Mutating a nanobody against a Bacteroidota aspartyl protease family protein

The target was an aspartyl protease family protein from Bacteroidota: MNIKLKIQKIPPGGSHIFVKGKIGGKKVTYLIDTGASKSVIDKTYVEKHFSELHVVESKHSTTGLGATYDKSSFITIPNIQIGDFIIPKKEFGLLDLSMINTAYQQAGLDPIIVIIGGDILLKYKGIIDYKNKLIKLYSK

The starting nanobody, numbered sequentially, was: EVQLVESGGGLVQAGGSLRLSCVASGITHGVDSMAWYRQPPGNERDWVATIFKGLPVPADSVKGRFTVSRDNAKNTLYLQMNSLEPEDTATYYCWDLHEQIWGQGTLVTVSS

In silico complex, binder last:
């Protein structure tokens, strides 16, 4: 399925890639980030719109060479649409995106609710087409 | 494996400057989306500044005094801290958005 992208220049940081969709029937903006391994959803948005859903905490291994993994929280969200592409449910990491959304709002851009990462892109064989300004997603 | 190592902390007089470095090793995505946090003695960890996909975003409390930047060739995140105040005294941590890992921290002490 071909889904329209918005490619936005944001100096000095280059271009950011946005796509429209719906979560639980509500219109939202996603950011596509190929550098992210796990897709995340905004903590504040979840608290406001999905306060009844269960948040799961996960244990992480501590690396011994000067890095400590953060204790992660996860939530499973039903009825995800990326454009018209339907994902019946998806587990997201919870992350506070408020500082990023403050910067986007100051730049005249919509707040993002989800960062789409490699887990979604790999699972649905994502193709980012800069020429045609599309993301292509395929069902299993 | 990803590792974050902060350096450049120390003792500085009020009104002084310091430059912190965070070297990331084992990364596959560069240092484009990283943040600085600080933990004052006896307090919770506070957000200081973020670089997100290259866009620098300082917290209001440090805007105009602190500048976050990166050098992808060196896999290094920087925090330039100017006009330091005693309330800037904290352990400063770098954090990577994509791996969601913390460095070990570097102590900054600002004397009056």
């Amino acid at each position: 399925m071909n889904i329209k992208l918005k490619i936005q220049k944001i100096p000095p940081g280059g271009s950011h890639i946005f796509v429209k969709g719906k979560i639980g029937g509500k219109k939202v903006t996603y950011l596509i980030d190929t550098g992210a391994s796990k897709s995340v959803i905004d903590k504040t948005y979840v608290e406001k719109h999905f306060s009844e859903l269960h948040v799961v905490e996960s244990k992480h291994s501590t690396t011994g060479l000067g890095a400590t993994y953060d204790k992660s929280s996860f939530i499973t969200i039903p009825n995800i649409q990326i454009g018209d592409f339907i994902i019946p449910k998806k587990e997201f990491g919870l992350l506070d995106l408020s500082m990023i959304n403050t910067a986007y709002q100051q730049a005249g851009l919509d707040p993002i609710i989800v960062i789409i990462g490699g887990d979604i892109l790999l699972k649905y064989k994502g193709i980012i087409d800069y020429k045609n300004k599309l993301i292509k997603l395929y069902s299993k | 494996e990803v590792q974050l190592v902060e350096s450049g902390g120390g003792l500085v007089q009020a009104g002084g400057s310091l430059r912190l470095s965070c070297v990331a090793s084992g990364i596959t995505h560069g240092v484009d989306s990283m943040a600085w946090y600080r933990q004052p003695p006896g307090n919770e960890r506070d957000w200081v500044a973020t670089i997100f996909k290259g866009l620098p975003v300082p917290a209001d409390s440090v805007k105009g005094r602190f500048t976050v930047s990166r050098d992808n060739a060196k896999n290094t995140l920087y925090l330039q801290m100017n006009s330091l105040e005693p309330e800037d005294t904290a352990t400063y941590y770098c954090w990577d958005l994509h791996e969601q890992i913390w460095g070990q921290g570097t102590l900054v002490t600002v004397s009056s």

All structures and changes in binding described here were computed, not measured.

The first variant, P56T in CDR2, was predicted to bind better than the starting design. The proline had rested against target P12, whereas the threonine found no lasting partner. Elsewhere, binder T50 met target M99 and binder W102 settled against target T68, so the benefit may have been indirect. This variant became the current lead.

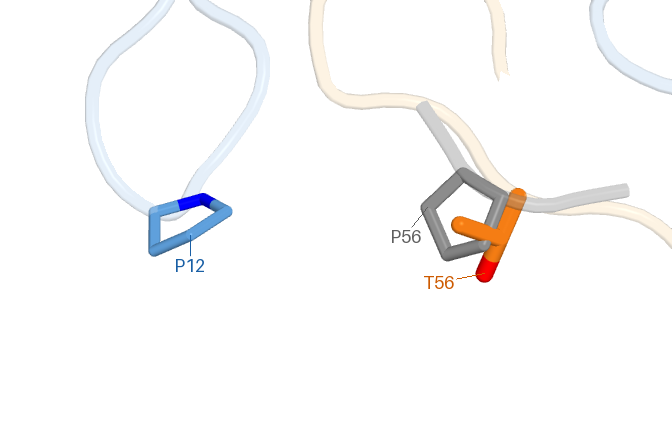
P56T beside target P12, with the old side chain gray, the new one orange and the target blue. These views use one predicted model apiece and draw its polar contacts as dashes; the text counts only contacts that most of the models share.

For H98Y in CDR3, the binding outlook was likely positive. Tyrosine kept the histidine's hydrogen bond to target D33 and its contact with A36, and reached target L95 while leaving G35. The larger ring may have suited this partly hydrophobic site, though the whole pose also moved. The mutation was kept.

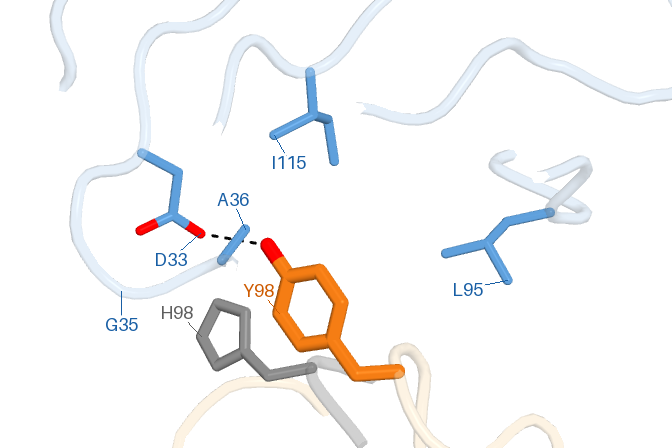
H98Y with target D33, G35, A36, L95 and I115.

When Y98R was introduced into the current lead, predicted binding was essentially unchanged. Arginine held no steady contact, even with the acidic target D33, so the contacts did not explain why it matched tyrosine. Tyrosine stayed.

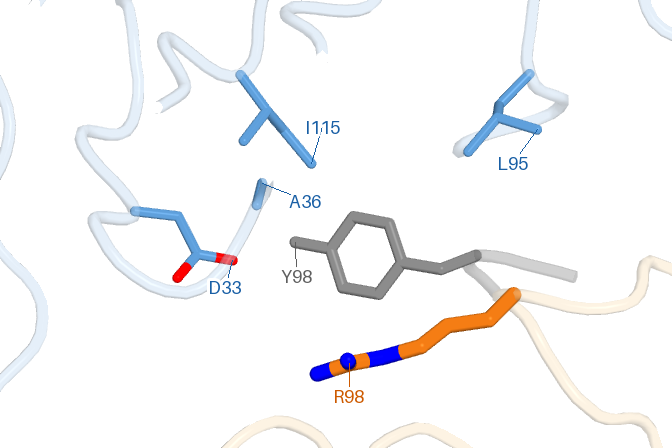
Y98R with target D33, A36, L95 and I115.

Against the current lead, Q100I in CDR3 was predicted to be worse. Both side chains touched target L95, but isoleucine lost the glutamine's hydrogen bond to the backbone of target D96. New main-chain pairing with target D70 apparently did not compensate, suggesting a preference for a polar side chain here. Glutamine was retained.

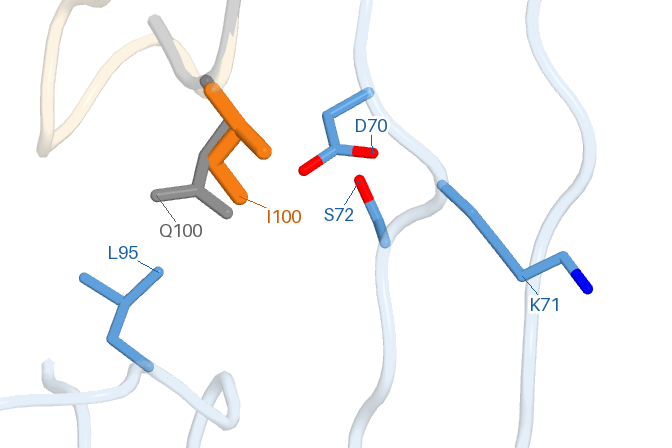
Q100I, with the old binder laid onto the new pose, near target D70, K71, S72 and L95.

The modelled complex bearing binder L97Y, also in CDR3, was likely tighter than with the current lead. Leucine had lain against target M99 and I100, while tyrosine spanned target L95 and I100. The nanobody repositioned, bringing its H29 to target G35 and its F52 to target I115, so the gain could have come from the ring or the new seating. L97Y was carried forward.

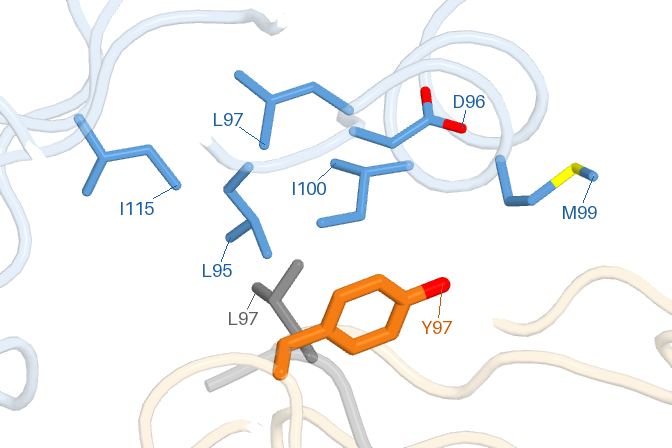
Binder L97Y with target L95, D96, M99, I100 and I115.

The computed verdict on T50S in CDR2 was much worse binding. Threonine had only grazed target M99 and I100, and serine grazed M99 alone. Such faint contacts did not account for so large a loss; perhaps the missing methyl group had supported the loop's shape. Threonine stayed.

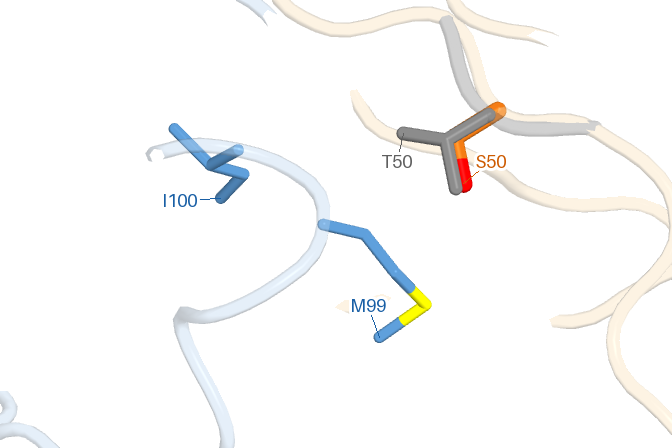
T50S with target M99 and I100.

Computed against the current lead, Q100R was flat for binding. Glutamine, in this pose, had paired its backbone with that of target D70 and touched target L95. Arginine instead donated hydrogen bonds to the backbone of target K71 and L94, apparently an even trade. The current lead stood.

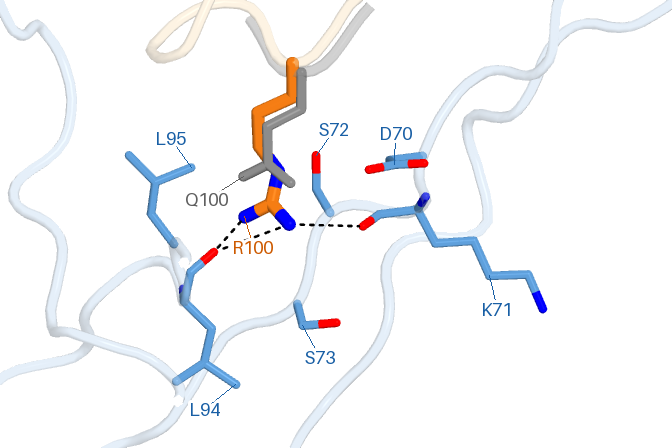
Q100R with target D70, K71, L94 and L95.

For K53R and P58S in CDR2 together with Y97L and Y98F in CDR3, the predicted outlook was strongly negative. Binder R53 preserved the salt bridge to target D33 and added a hydrogen bond to the G35 backbone, while binder S58 merely brushed target Q106. Binder L97 kept the tyrosine's partners, but binder F98, lacking a hydroxyl, lost the hydrogen bond to target D33. The pose moved, separating binder F52 from target Y104. Undoing L97Y plausibly contributed, but no single mutation could be blamed, and the set was dropped.

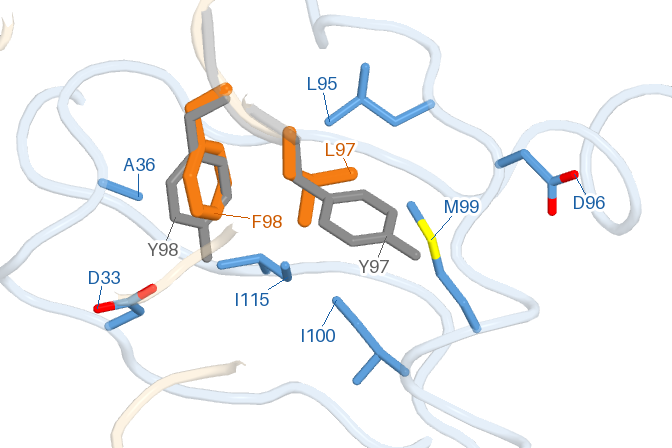
Y98F and Y97L with target D33, A36, L95, I100 and I115.

When F52W and V57S in CDR2 and Y98W and E99D in CDR3 were introduced together, expected binding stayed about the same. Binder W52 kept the phenylalanine's hydrophobic partners and added a hydrogen bond to target Y104, and binder S57 made one to target Q106. Binder W98 gave up target D33 while reaching V40 and L95, and binder D99, like the glutamate, only skimmed target Y69. Gains and losses may have cancelled. None of these mutations was kept.

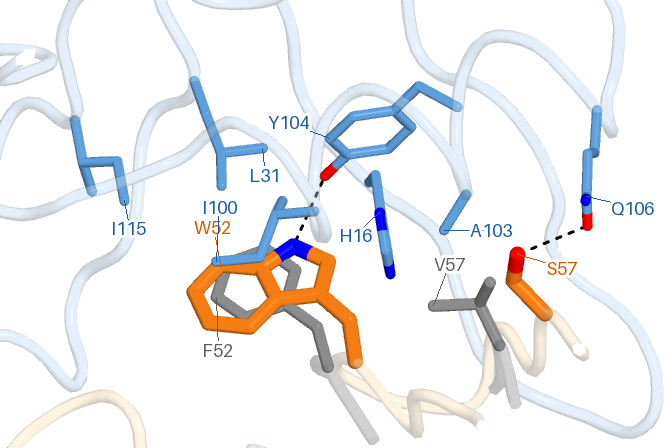
F52W and V57S with target L31, I100, A103, Y104, Q106 and I115.

Compared with the current lead, a variant combining H29N in CDR1, V57G and P58Y in CDR2, and Q100R in CDR3 was predicted to be better. Binder N29 hydrogen-bonded to the backbone of target G35, which histidine had simply leaned on. Binder G57 surrendered most of the valine's contact with target A103, while the backbone of binder Y58 bonded to target Q106, perhaps helped by removal of the proline ring. Binder R100 kept the main-chain pairing with target D70 and bonded to the target's L94 backbone. Since Q100R alone had been neutral, the gain probably required at least one of the others. All four were carried forward.

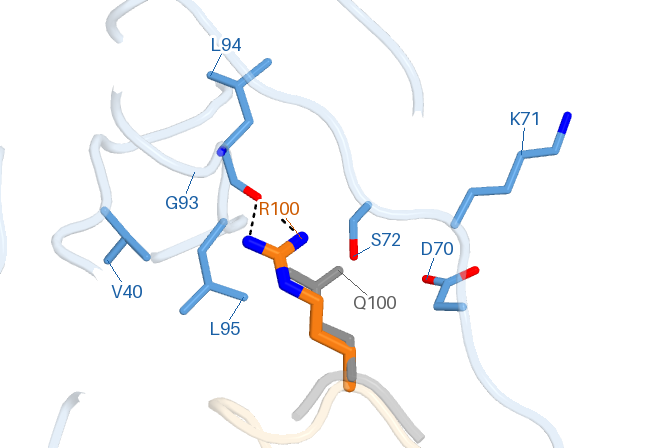
Q100R with target V40, D70, K71, L94 and L95.

With L55N in CDR2, the modelled complex was likely looser than with the current lead. Leucine had nestled among target I10, A103 and Y104. Asparagine gained a hydrogen bond to the backbone of target A103 but lost Y104, suggesting that an amide was a poor match for this hydrophobic patch. Leucine remained.

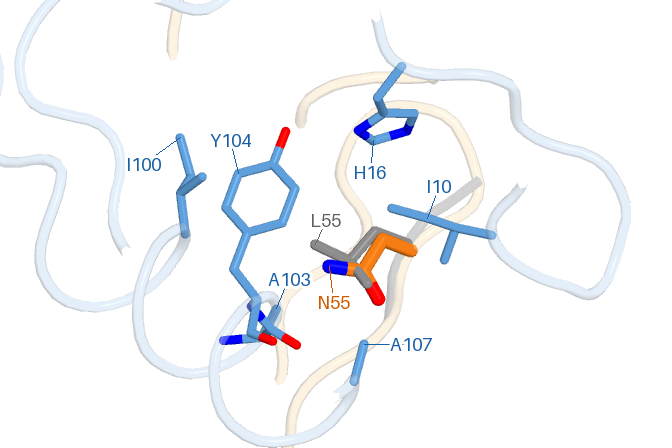
L55N with target I10, H16, A103 and Y104.

The verdict on N29M in CDR1 was that predicted binding held steady. Methionine lost the hydrogen bond to target G35 and made only glancing contact there, so that bond seemed dispensable. The current lead kept asparagine.

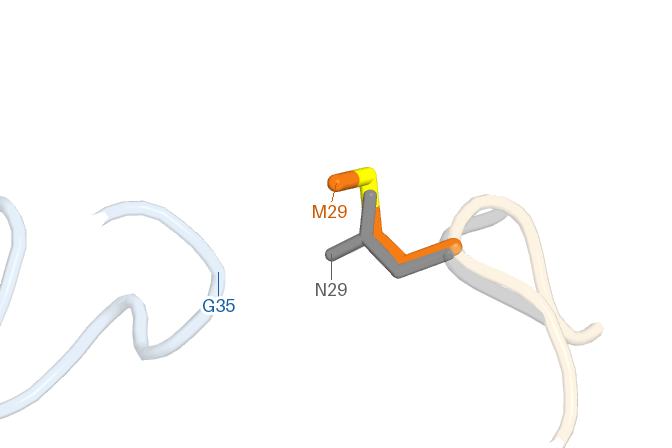
N29M beside target G35.

Computed against the current lead, L55F was strongly negative for binding. The ring retained target I10 and Y104 and reached H16, A107 and L109, but left A103, and binder Y98 came away from target L95. The extra bulk may have disturbed the fit despite the wider reach. It was not adopted.

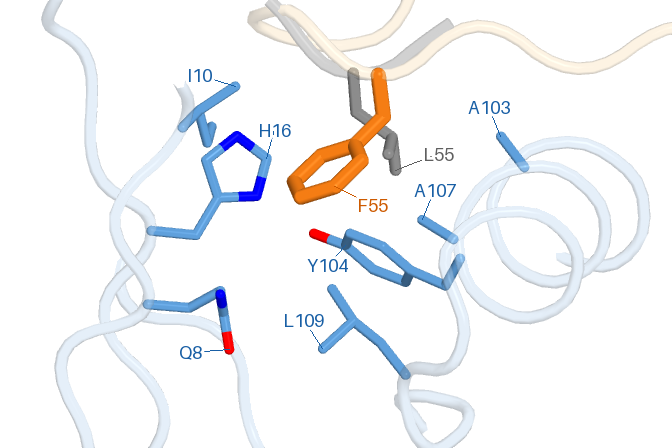
L55F with target I10, H16, A103, Y104, A107 and L109.

For G57L in CDR2, the predicted binding outlook was negative. Glycine had scarcely reached target A103 and Q106, whereas leucine pressed against the target helix at M99, T102 and A103. Binder W47 lost target T102, and binder Y58 lost its backbone bond to target Q106, so leucine may have crowded out its neighbours. Glycine stayed.

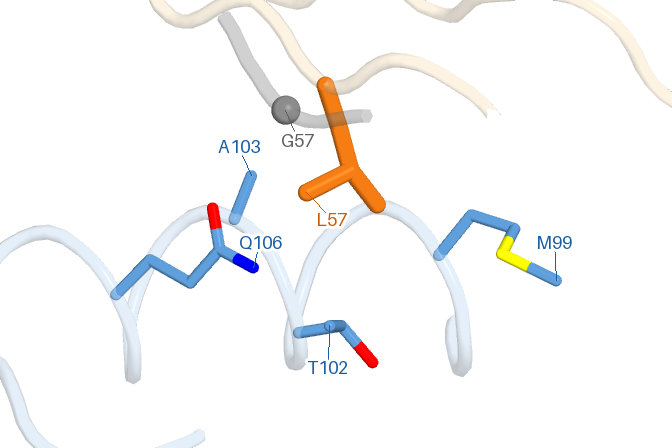
G57L with target M99, T102, A103 and Q106.

When Y97W was introduced into CDR3, predicted binding weakened. Tyrosine had by now been touching just target I100, and tryptophan added target L95 and M99. However, binder Y98 lost target L95 and I115, as though the larger ring had competed with it for the same surface. Tyrosine was retained.

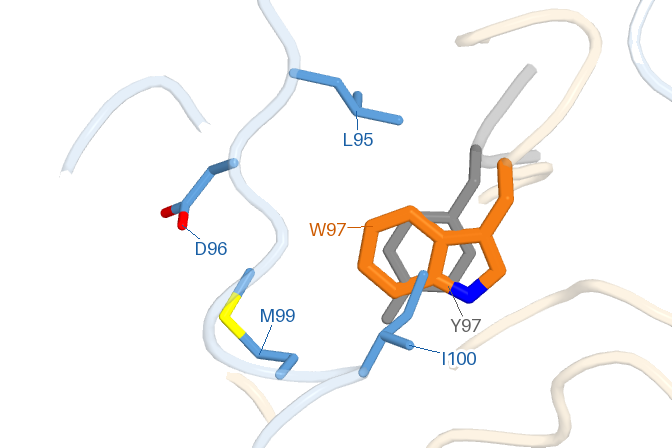
Y97W with target L95, D96, M99 and I100.

The best design overall carried H29N, P56T, V57G, P58Y, L97Y, H98Y and Q100R. It had a confidently modelled interface and was predicted to bind far better than the start.

Its sequence was: EVQLVESGGGLVQAGGSLRLSCVASGITNGVDSMAWYRQPPGNERDWVATIFKGLTGYADSVKGRFTVSRDNAKNTLYLQMNSLEPEDTATYYCWDYYERIWGQGTLVTVSS

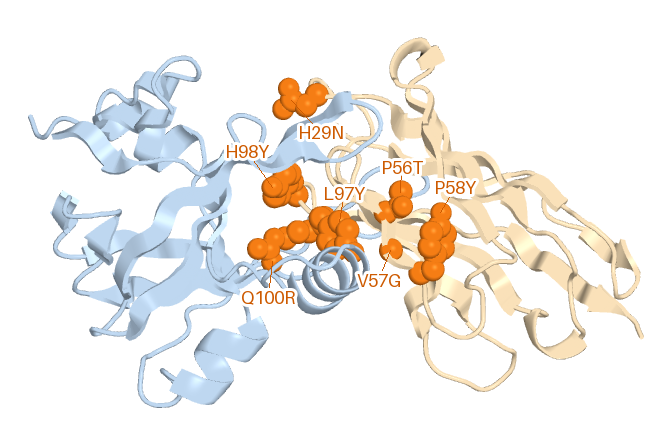
The whole final complex, with the target pale blue, the binder pale orange and side chains that differ from the start as orange spheres.

Taken together, the predictions favored a binder that covered hydrophobic surface with CDR2 while running CDR3 along the target's backbone. Binder F52 sat among target L31, I100, Y104 and I115, binder W47 lay against target M99 and T102, and binder K53 formed a salt bridge with target D33, though none of these was mutated alone. Binder R100 and W102 paired their main chains with target D70 and T68.

Among binder side chains, the predictions favored threonine at 50, a medium-sized aliphatic leucine at 55, threonine over proline at 56, and tyrosine at 97. At 98, tyrosine beat histidine, although arginine did about as well. Position 100 suited a long polar residue, glutamine or arginine, and 29 accepted asparagine or methionine. Glycine at 57 and tyrosine at 58 were supported only as part of a group. The changes to avoid were trimming 50 to serine, putting asparagine at 55 or isoleucine at 100, and adding bulk with phenylalanine at 55, leucine at 57 or tryptophan at 97, each of which touched more of the target yet weakened predicted binding.